The target was a DNA-binding Xre family transcriptional regulator from Acetobacteroides.

Target sequence: MIKLNIERMIRMRGHGNPLHYLQEQGFSYRACYIMLKGSVTLVKFNQLEHLCRLLHCTPNDLLEWTPKEETPEELSLPLAKLLRRGTYSPLVGAIQGIPPSKLDKALELLKKLGEEE

Starting antibody Fv, numbered sequentially along each chain: VH: QVQLQQSGPGLVKPSQTLSLTCGISGDLDPDYIYDWNWLRQSPSRGLEWLGRTDSNLRGFNDYAVSMKSRITINPDTSRNQFSLQLNSVTPEDTAVYYCARSVDDGFPSESPDGDVWGRGTLVTVSS VL: QSVLTQPPSASGTPGQRVTISCSGSSSDKGTLQANWYQQVPGKPPKLLIYYNNKRPSGVSDRFSGSKSGTSASLAISGLQSEDEADYYCEAFDFKHMQDVFGGGTKLTVL

Predicted starting complex, target first:
């Protein structure tokens, strides 16, 4: 099953309170609930584009896939690239492992990557 | 233009089930996500929201806390309608009942063209 | 329990500006996101203002909305006799996942 998971991207963009962030961006309270805690089964293309522009990402970054059963056949599908197991934000873990002496270089590399889009 | 046509009995006996149907006519804008609401209005209680269903298949119904034990709202996309059932009615349920379509995709850049309401159905709960 | 409180009545003379208030129950997270409806006798309500200050297409710019904390206001400028109606505020109750209406304000144009 494919789901919309914008909470993951909101947190990756440094916002620790996704509900508060979306309210500050002008989303209605009901829309915040539906997107963060409810079941979303429909997203319009203009809504998907809006979220991608807001969170500086692609549609793939907003989607996740969970198989009903984890059979070898299911896990070999191209959809398996949308599995988000075990790691909410692998970037946070990687940054936390950087020695303090290399943090300025790490920051410079991250800024450079953000500019390459 | 989208229009809502309400149907159902205007008189219901106490302890029975109130059933109303709201038919949808006209072309829906495919760029919008619509919510389909039931409301009622009486002199003693004013305007009350009863519940909504999401006919866009988000699988999402909301009901007023005061009604959750007695209310069911069912979409019927094959007939282009949605219904209200209210169980175990009392004379306090006497009101004008409205169905209404609201547009609430909730995105800050979207601007709905307004709501659409049915004309209302007076339902009297009396012996 | 979420409650929206409106004055039961308001009045003004043609050409005046009238403001109708809507107060939510106090809440520690208290930002009100209010909709406003006009109801002419014998007709269903009609949406005037959504999300505190936005107007649907076709609604006169004489109608405006604002908010402050847990309170919202509907303002009607250049009051006209056709503005005589009942006015309701509505907000989403996040705790109970329900819409709640205020008791309504009967506006009289003198």
């Amino acid at each position: 099953m494919i789901k919309l998971n914008i909470e993951r991207m909101i947190r990756m963009r440094g916002h620790g309170n996704p509900l508060h962030y979306l309210q500050e961006q002008g989303f209605s309270y009901r829309a915040c609930y539906i997107m963060l805690k409810g079941s979303v089964t429909l997203v319009k293309f203009n809504q998907l584009e809006h979220l991608c522009r807001l969170l500086h990402c692609t549609p793939n970054d907003l989607l996740e896939w969970t198989p009903k059963e984890e059979t070898p056949e299911e896990l070999s599908l191209p959809l398996a690239k949308l599995l988000r197991r075990g790691t909410y934000s692998p970037l946070v873990g990687a940054i936390q492992g950087i020695p303090p002496s290399k943090l300025d270089k790490a920051l410079e590399l991250l800024k450079k990557l953000g500019e390459e889009e | 233009q989208v229009q809502l046509q309400q149907s159902g009995p205007g008189l219901v006996k106490p302890s029975q089930t109130l059933s109303l149907t709201c038919g949808i006519s006209g072309d829906l804008d495919p760029d919008y996500i619509y919510d389909w609401n039931w409301l009622r209005q009486s002199p003693s209680r004013g305007l009350e929201w009863l519940g909504r269903t999401d006919s866009n298949l988000r699988g999402f119904n909301d009901y007023a806390v005061s009604m959750k034990s007695r209310i069911t709202i069912n979409p019927d996309t094959s007939r282009n309608q949605f219904s209200l059932q209210l169980n175990s009615v009392t004379p306090e349920d006497t009101a004008v009942y409205y169905c209404a379509r609201s547009v609430d995709d909730g995105f800050p850049s979207e601007s709905p063209d307004g709501d659409v309401w049915g004309r209302g159905t007076l339902v009297t709960v009396s012996s | 329990q979420s409650v929206l409180t409106q004055p039961p009545s308001a009045s003004g003379t043609p050409g005046q500006r009238v403001t109708i208030s809507c107060s939510g129950s106090s809440s520690d997270k208290g930002t009100l996101q209010a909709n406003w409806y006009q109801q002419v006798p014998g007709k269903p309500p009609k949406l005037l203002i959504y999300y505190n200050n936005k107007r649907p297409s076709g609604v006169s710019d004489r109608f405006s909305g604002s908010k402050s904390g847990t309170s919202a206001s509907l303002a009607i400028s250049g009051l006209q006799s056709e503005d005589e109606a009942d006015y309701y505020c509505e907000a989403f109750d996040f705790k109970h996942m329900q819409d709640v209406f205020g008791g309504g304000t009967k506006l009289t144009v003198l």

Every structure and every effect on binding reported here came from computation, not experiment.

## Candidate 1: heavy-chain 32 and light-chain 97

The first candidate changed heavy-chain tyrosine 32 to methionine in CDR-H1 and light-chain methionine 97 to glycine in CDR-L3. The original contacts were unknown, because the starting design could not be placed reliably on the target. The pair came out ahead in the prediction and was kept. Heavy-chain Met32 only grazed target Lys44, as light-chain Gly97 did target Tyr33. Smaller residues may have eased the approach, but neither edit could be credited alone.

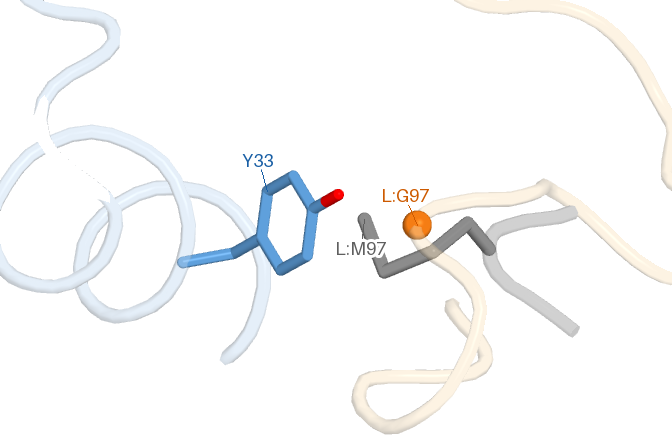
Light-chain methionine 97 (gray) to glycine (orange), beside target Tyr33 (blue). In every panel, a dashed line is a polar contact in that particular model; the text follows the consensus of the predictions, so the two can differ.

## Candidate 2: light-chain 94

Changing light-chain phenylalanine 94 to tyrosine altered a CDR-L3 ring that lay against target Leu19, Cys32, Tyr33 and Lys37. The edit was expected to enhance affinity and was carried forward. Tyrosine held those contacts and also reached target Tyr29, while heavy-chain Asp62 gained a salt bridge to target Arg30. The hydroxyl probably extended the ring's reach without disturbing its fit.

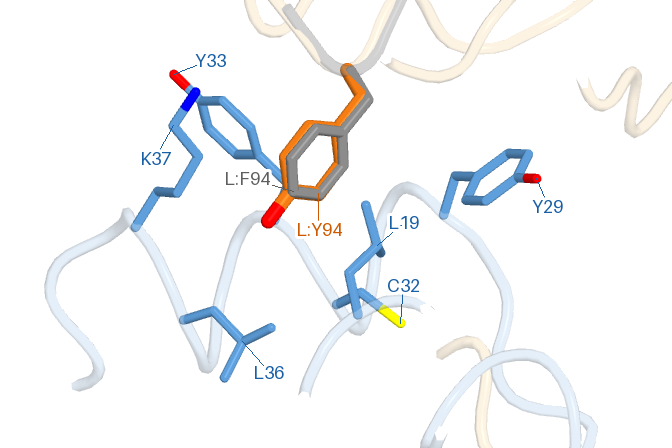
Light-chain phenylalanine 94 to tyrosine, among target Leu19, Tyr29, Cys32, Tyr33 and Lys37.

## Candidate 3: heavy-chain 30

In CDR-H1, heavy-chain proline 30 to threonine replaced a residue with no stable target contact. The prediction hardly moved, and proline stayed. Threonine found no partner either, and a new hydrogen bond between light-chain Thr31 and target Gln23 brought no evident benefit.

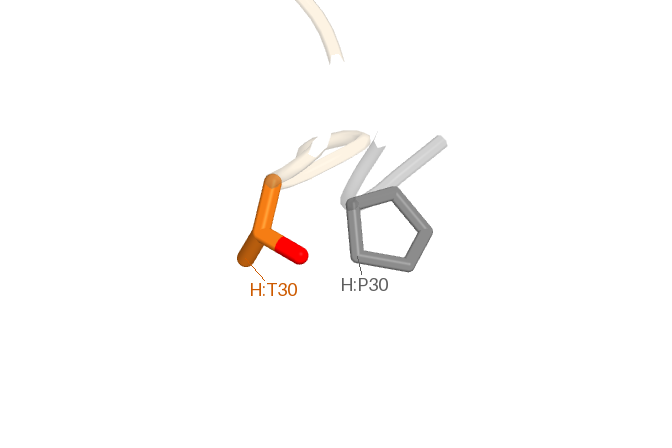
Heavy-chain proline 30 to threonine, with no target residue near enough to show.

## Candidate 4: heavy-chain 60

Heavy-chain phenylalanine 60 to tyrosine added a hydroxyl to a CDR-H2 ring resting on target Ile34. The candidate was about level with the best design so far and was set aside. Tyrosine brushed target Ser39 instead, and heavy-chain Asp62 lost its salt bridge to target Arg30. The contacts did not explain why these losses were tolerated.

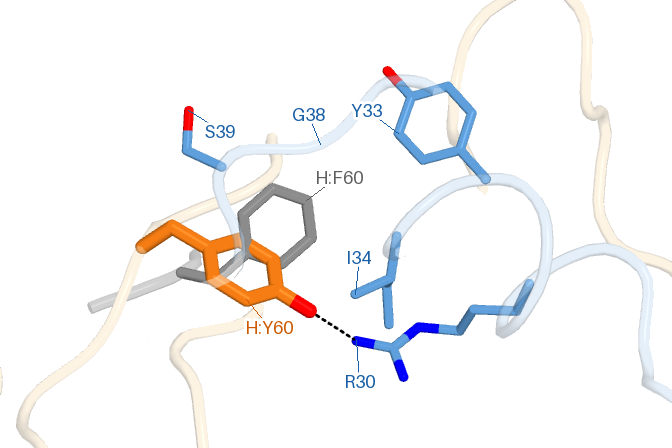
Heavy-chain phenylalanine 60 to tyrosine, near target Arg30, Ile34 and Ser39.

## Candidate 5: light-chain 26

Light-chain serine 26 to arginine altered a CDR-L1 residue in glancing contact with target Tyr29. Predicted binding was essentially unchanged, so serine remained. Arginine made the same faint contact, suggesting that its length and charge found little use at this peripheral site.

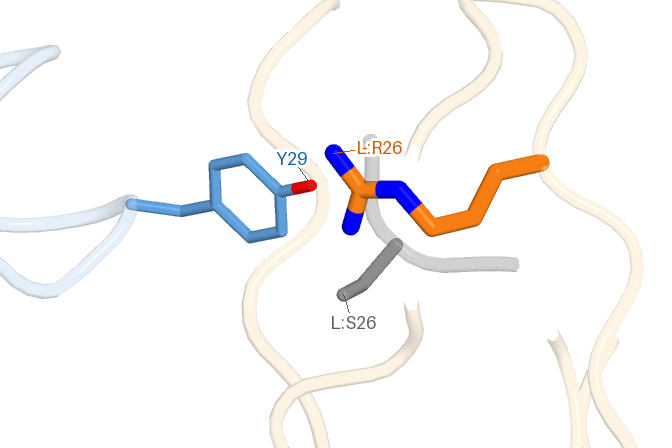
Light-chain serine 26 to arginine beside target Tyr29, with the earlier binder overlaid on the new pose.

## Candidate 6: light-chain 28 and 31

Two CDR-L1 edits came together: light-chain aspartate 28 to isoleucine and threonine 31 to glutamate. The aspartate had no lasting contact, whereas the threonine's backbone hydrogen-bonded to target Tyr29. The pair made little difference in silico and was not adopted. Isoleucine stayed unengaged and glutamate preserved the bond, probably because a backbone interaction depends little on the side chain.

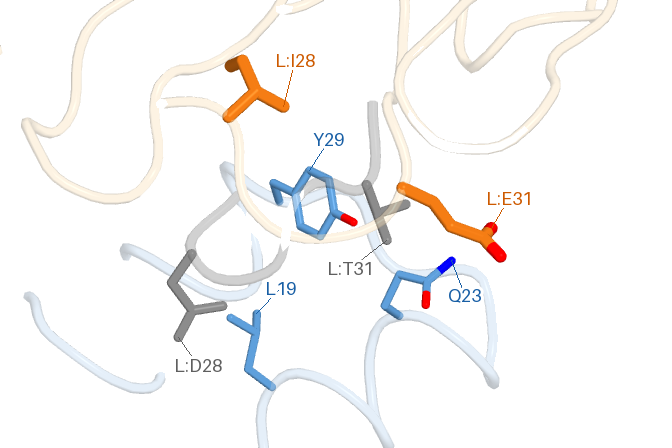
Light-chain aspartate 28 to isoleucine and threonine 31 to glutamate, with target Leu19, Gln23 and Tyr29.

## Candidate 7: light-chain 33

Light-chain glutamine 33 to glutamate put a charge on a CDR-L1 residue that lay against target Ser28 and Tyr29 and hydrogen-bonded to the latter's backbone. The candidate was comparable by the score, and glutamine was retained. The similarly shaped glutamate reproduced these contacts, which may explain the tolerance, although heavy-chain Asp105 lost a salt bridge to target Lys44.

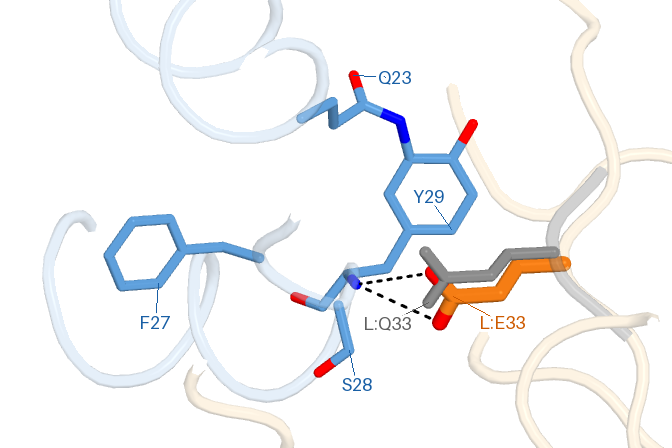
Light-chain glutamine 33 to glutamate, near target Phe27, Ser28 and Tyr29.

## Candidate 8: heavy-chain 57

Heavy-chain leucine 57 to methionine replaced a CDR-H2 residue that just reached target Thr41. The edit was expected neither to help nor to hurt, and was dropped. Methionine made no consistent contact, so the leucine's light touch had probably contributed little.

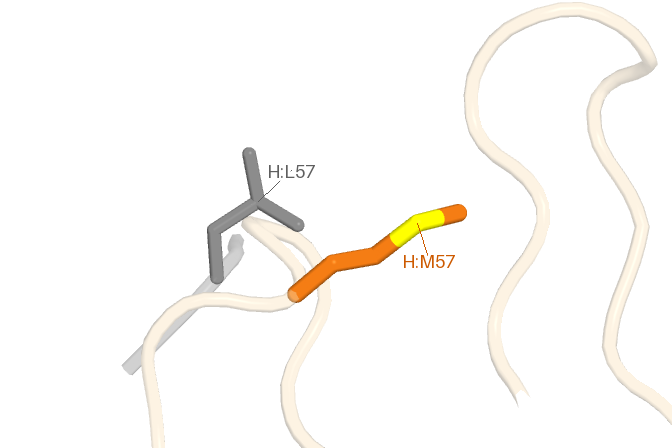
Heavy-chain leucine 57 to methionine, with no target residue close enough to draw.

## Candidate 9: heavy-chain 109

In CDR-H3, heavy-chain serine 109 to arginine replaced a hydrogen-bonding partner of target His50. The candidate outperformed the best design so far in silico and took its place. Arginine only skimmed target Asn46, but the backbones of heavy-chain Pro30 and Asp31 gained hydrogen bonds to target Lys44 and Asn46, respectively. Meanwhile, heavy-chain Asp105 lost its salt bridge to target Lys44, and heavy-chain Glu110 its hydrogen bond to target Asn46. The advantage seemed to lie in this resettling of the loops more than in the arginine's own contact.

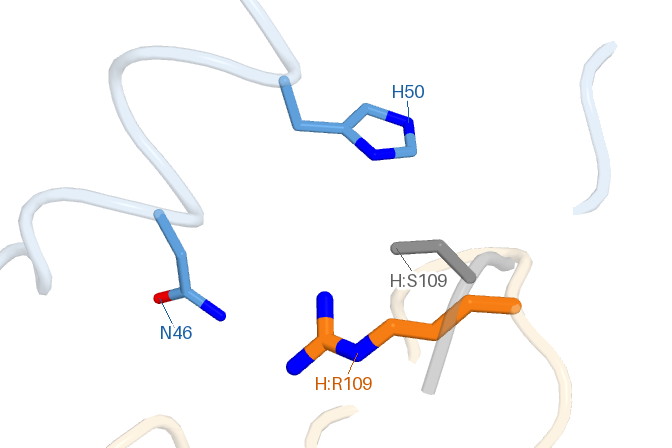
Heavy-chain serine 109 to arginine, with target Asn46 and His50.

## Candidate 10: light-chain 94

Light-chain tyrosine 94 to histidine exchanged the ring spanning target Leu19, Tyr29, Cys32, Tyr33 and Lys37. The candidate was inferior by the score and was discarded. Histidine retained only target Tyr33, and light-chain Thr31 traded a hydrogen bond to target Tyr29 for packing. The smaller, more polar ring apparently could not cover a largely hydrophobic patch that had accommodated both phenylalanine and tyrosine.

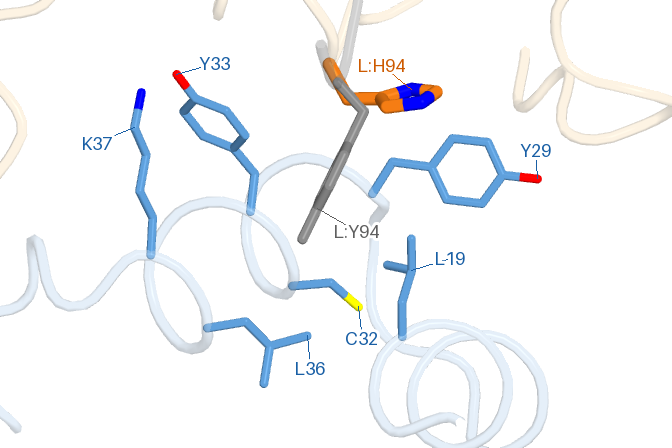
Light-chain tyrosine 94 to histidine, among target Leu19, Tyr29, Cys32, Tyr33 and Lys37.

## Candidate 11: heavy-chain 106

Heavy-chain glycine 106 to methionine added a side chain where the CDR-H3 backbone hydrogen-bonded to that of target Ser28. The edit was expected to reduce affinity and was not kept. Methionine lay against target Ala31, Ile34 and Met35, and light-chain Tyr51 met target Gly26, but the backbone bond vanished. Heavy-chain Asp31, Ile33 and Asp62 also lost their respective interactions with target Asn46, Leu42 and Arg30. The added bulk probably shifted the heavy chain, costing more than the hydrophobic packing returned.

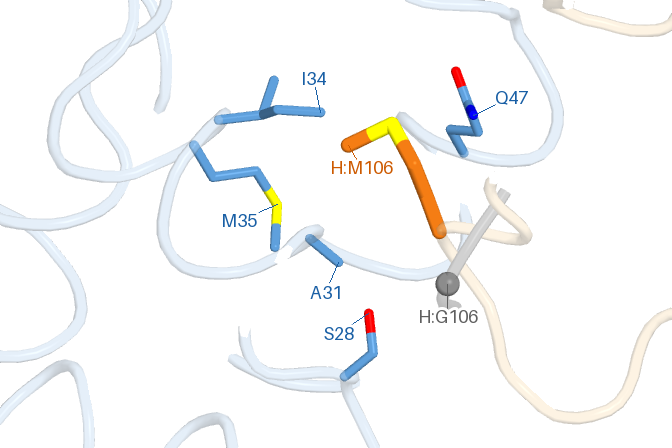
Heavy-chain glycine 106 to methionine, near target Ser28, Ala31, Ile34 and Met35.

## Candidate 12: light-chain 33

Light-chain glutamine 33 to glutamate recurred, with the glutamine now hydrogen-bonded to the backbone of target Phe27 in addition to its Ser28 and Tyr29 contacts. The candidate came out behind in the prediction, and glutamine stayed. Glutamate lost the Phe27 bond, plausibly because a carboxylate, unlike an amide, cannot donate a hydrogen bond to a backbone carbonyl. That bond had been absent when the edit was tolerated earlier. Hydrogen bonds from heavy-chain Asp31, Asp105 and Gly106 to the target also disappeared.

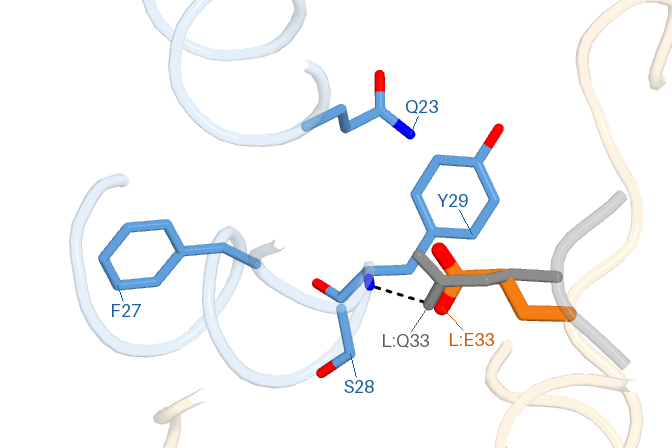
Light-chain glutamine 33 to glutamate, with target Gln23, Phe27, Ser28 and Tyr29.

## Candidate 13: light-chain 92

Light-chain phenylalanine 92 to glycine replaced a CDR-L3 ring set against target Tyr29, Arg30 and Tyr33. The candidate underperformed in silico and was rejected. Glycine kept only a marginal contact with target Tyr29. The heavy chain's hydrogen bonds rearranged, its Ile33 left target Leu42, and its Arg58 approached the like-charged target Arg30. The ring had probably both buried target surface and steadied the overall pose.

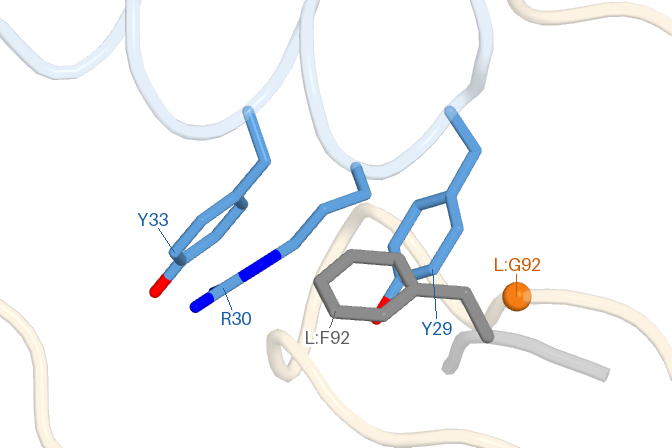
Light-chain phenylalanine 92 to glycine, facing target Tyr29, Arg30 and Tyr33.

## Candidate 14: light-chain 31

Light-chain threonine 31 to serine altered a residue that hydrogen-bonded to target Tyr29 through both backbone and side chain. Expected affinity was about the same, and threonine remained. Serine kept only the backbone bond. Heavy-chain Asp54 gained a salt bridge to target Arg30 and heavy-chain Leu57 engaged target Ile34 and Thr41, while heavy-chain Ile33 parted from target Leu42. Gains and losses may have cancelled.

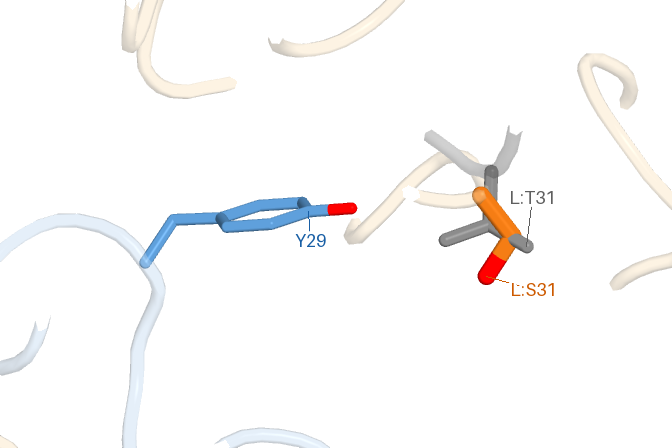
Light-chain threonine 31 to serine, beside target Tyr29.

## Candidate 15: heavy-chain 56

Heavy-chain asparagine 56 to glutamate changed a CDR-H2 residue without a persistent target partner. The candidate was superior by the score and became the best design so far. Glutamate lay along target Lys44 and formed a salt bridge with it, while heavy-chain Arg109 gained a hydrogen bond to target Asn46. Greater length and a negative charge likely let it engage a lysine that asparagine had not.

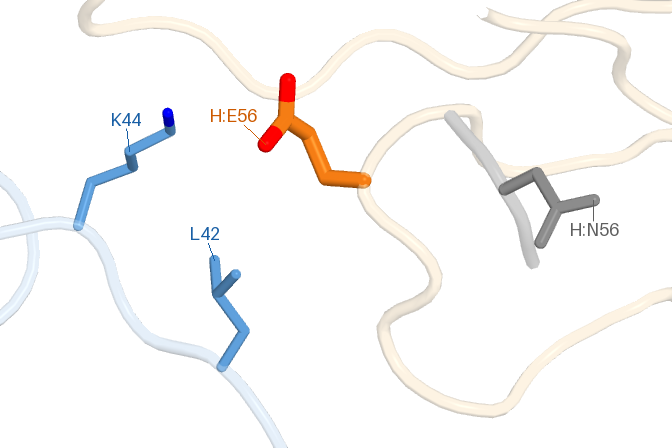
Heavy-chain asparagine 56 to glutamate near target Leu42 and Lys44, with the earlier binder overlaid on the new pose.

## Candidate 16: light-chain 33

Light-chain glutamine 33 to glutamate was applied to the updated design, where glutamine still contacted target Ser28 and bonded to the backbones of target Phe27 and Tyr29. The candidate came out far behind in the prediction and was discarded. The Phe27 bond again broke, as did hydrogen bonds from heavy-chain Asp31 and Asp105, and heavy-chain Phe107 separated from target Met35. The missing donor remained the likely cause, though the local contacts did not explain the larger penalty.

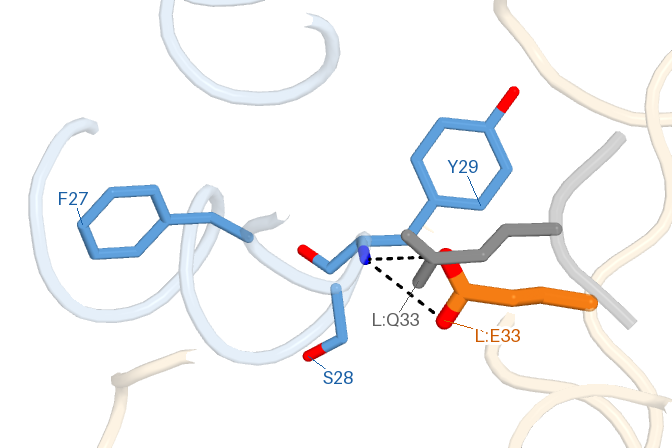
Light-chain glutamine 33 to glutamate, against target Phe27, Ser28 and Tyr29.

## Candidate 17: light-chain 31

Light-chain threonine 31 to asparagine revisited the residue whose backbone and side chain bonded to target Tyr29. The result was roughly even by the score, and the edit was not adopted. Asparagine replaced the side-chain bond with packing and, like glutamate and serine, preserved the backbone bond, which appeared to be the position's main contribution.

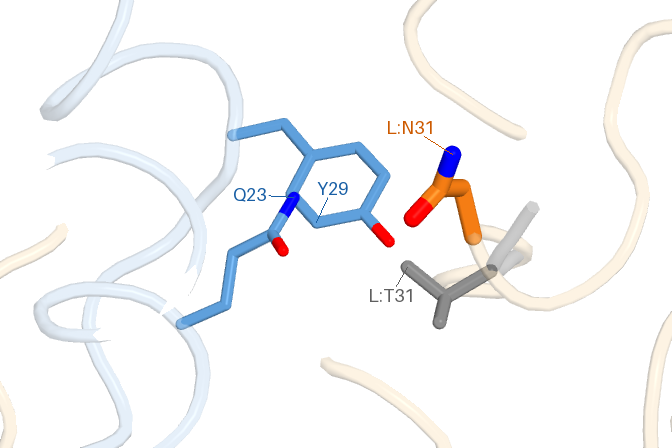
Light-chain threonine 31 to asparagine, with target Gln23 and Tyr29.

## The best design and what the predictions favored

The best design overall was candidate 15: VH: QVQLQQSGPGLVKPSQTLSLTCGISGDLDPDMIYDWNWLRQSPSRGLEWLGRTDSELRGFNDYAVSMKSRITINPDTSRNQFSLQLNSVTPEDTAVYYCARSVDDGFPRESPDGDVWGRGTLVTVSS VL: QSVLTQPPSASGTPGQRVTISCSGSSSDKGTLQANWYQQVPGKPPKLLIYYNNKRPSGVSDRFSGSKSGTSASLAISGLQSEDEADYYCEAFDYKHGQDVFGGGTKLTVL

It carried Met32, Glu56 and Arg109 as heavy-chain edits, and Tyr94 and Gly97 as light-chain edits. It far outperformed the starting design in silico, although confidence in its modelled interface was only moderate.

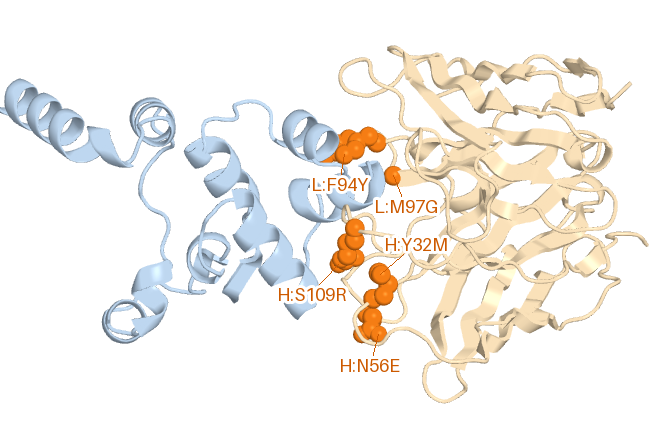
The final complex, with the target pale blue, the binder pale orange and side chains differing from the start as orange spheres.

The predictions favored large aromatic rings at light-chain 92 and 94 against the target helix bearing Tyr29 and Tyr33, with tyrosine the best tried at 94. Along target Phe27 to Tyr29, they favored a neutral hydrogen-bond donor, glutamine, at light-chain 33 and glycine at heavy-chain 106. Nearby, heavy-chain Phe107 and Pro108 covered target Phe27 and His50, though neither was varied. Acidic side chains suited the target's basic ones, with heavy-chain Glu56 facing target Lys44, and heavy-chain Asp35 and Asp62 facing target Arg30. Arginine was preferred to serine at heavy-chain 109, near target Asn46.

Light-chain 26, 28 and 31 and heavy-chain 30, 57 and 60 tolerated the substitutions tried without predicted gain. The changes to avoid, by these predictions, were shrinking the CDR-L3 rings, adding bulk at heavy-chain 106 and placing a carboxylate against the target backbone at light-chain 33.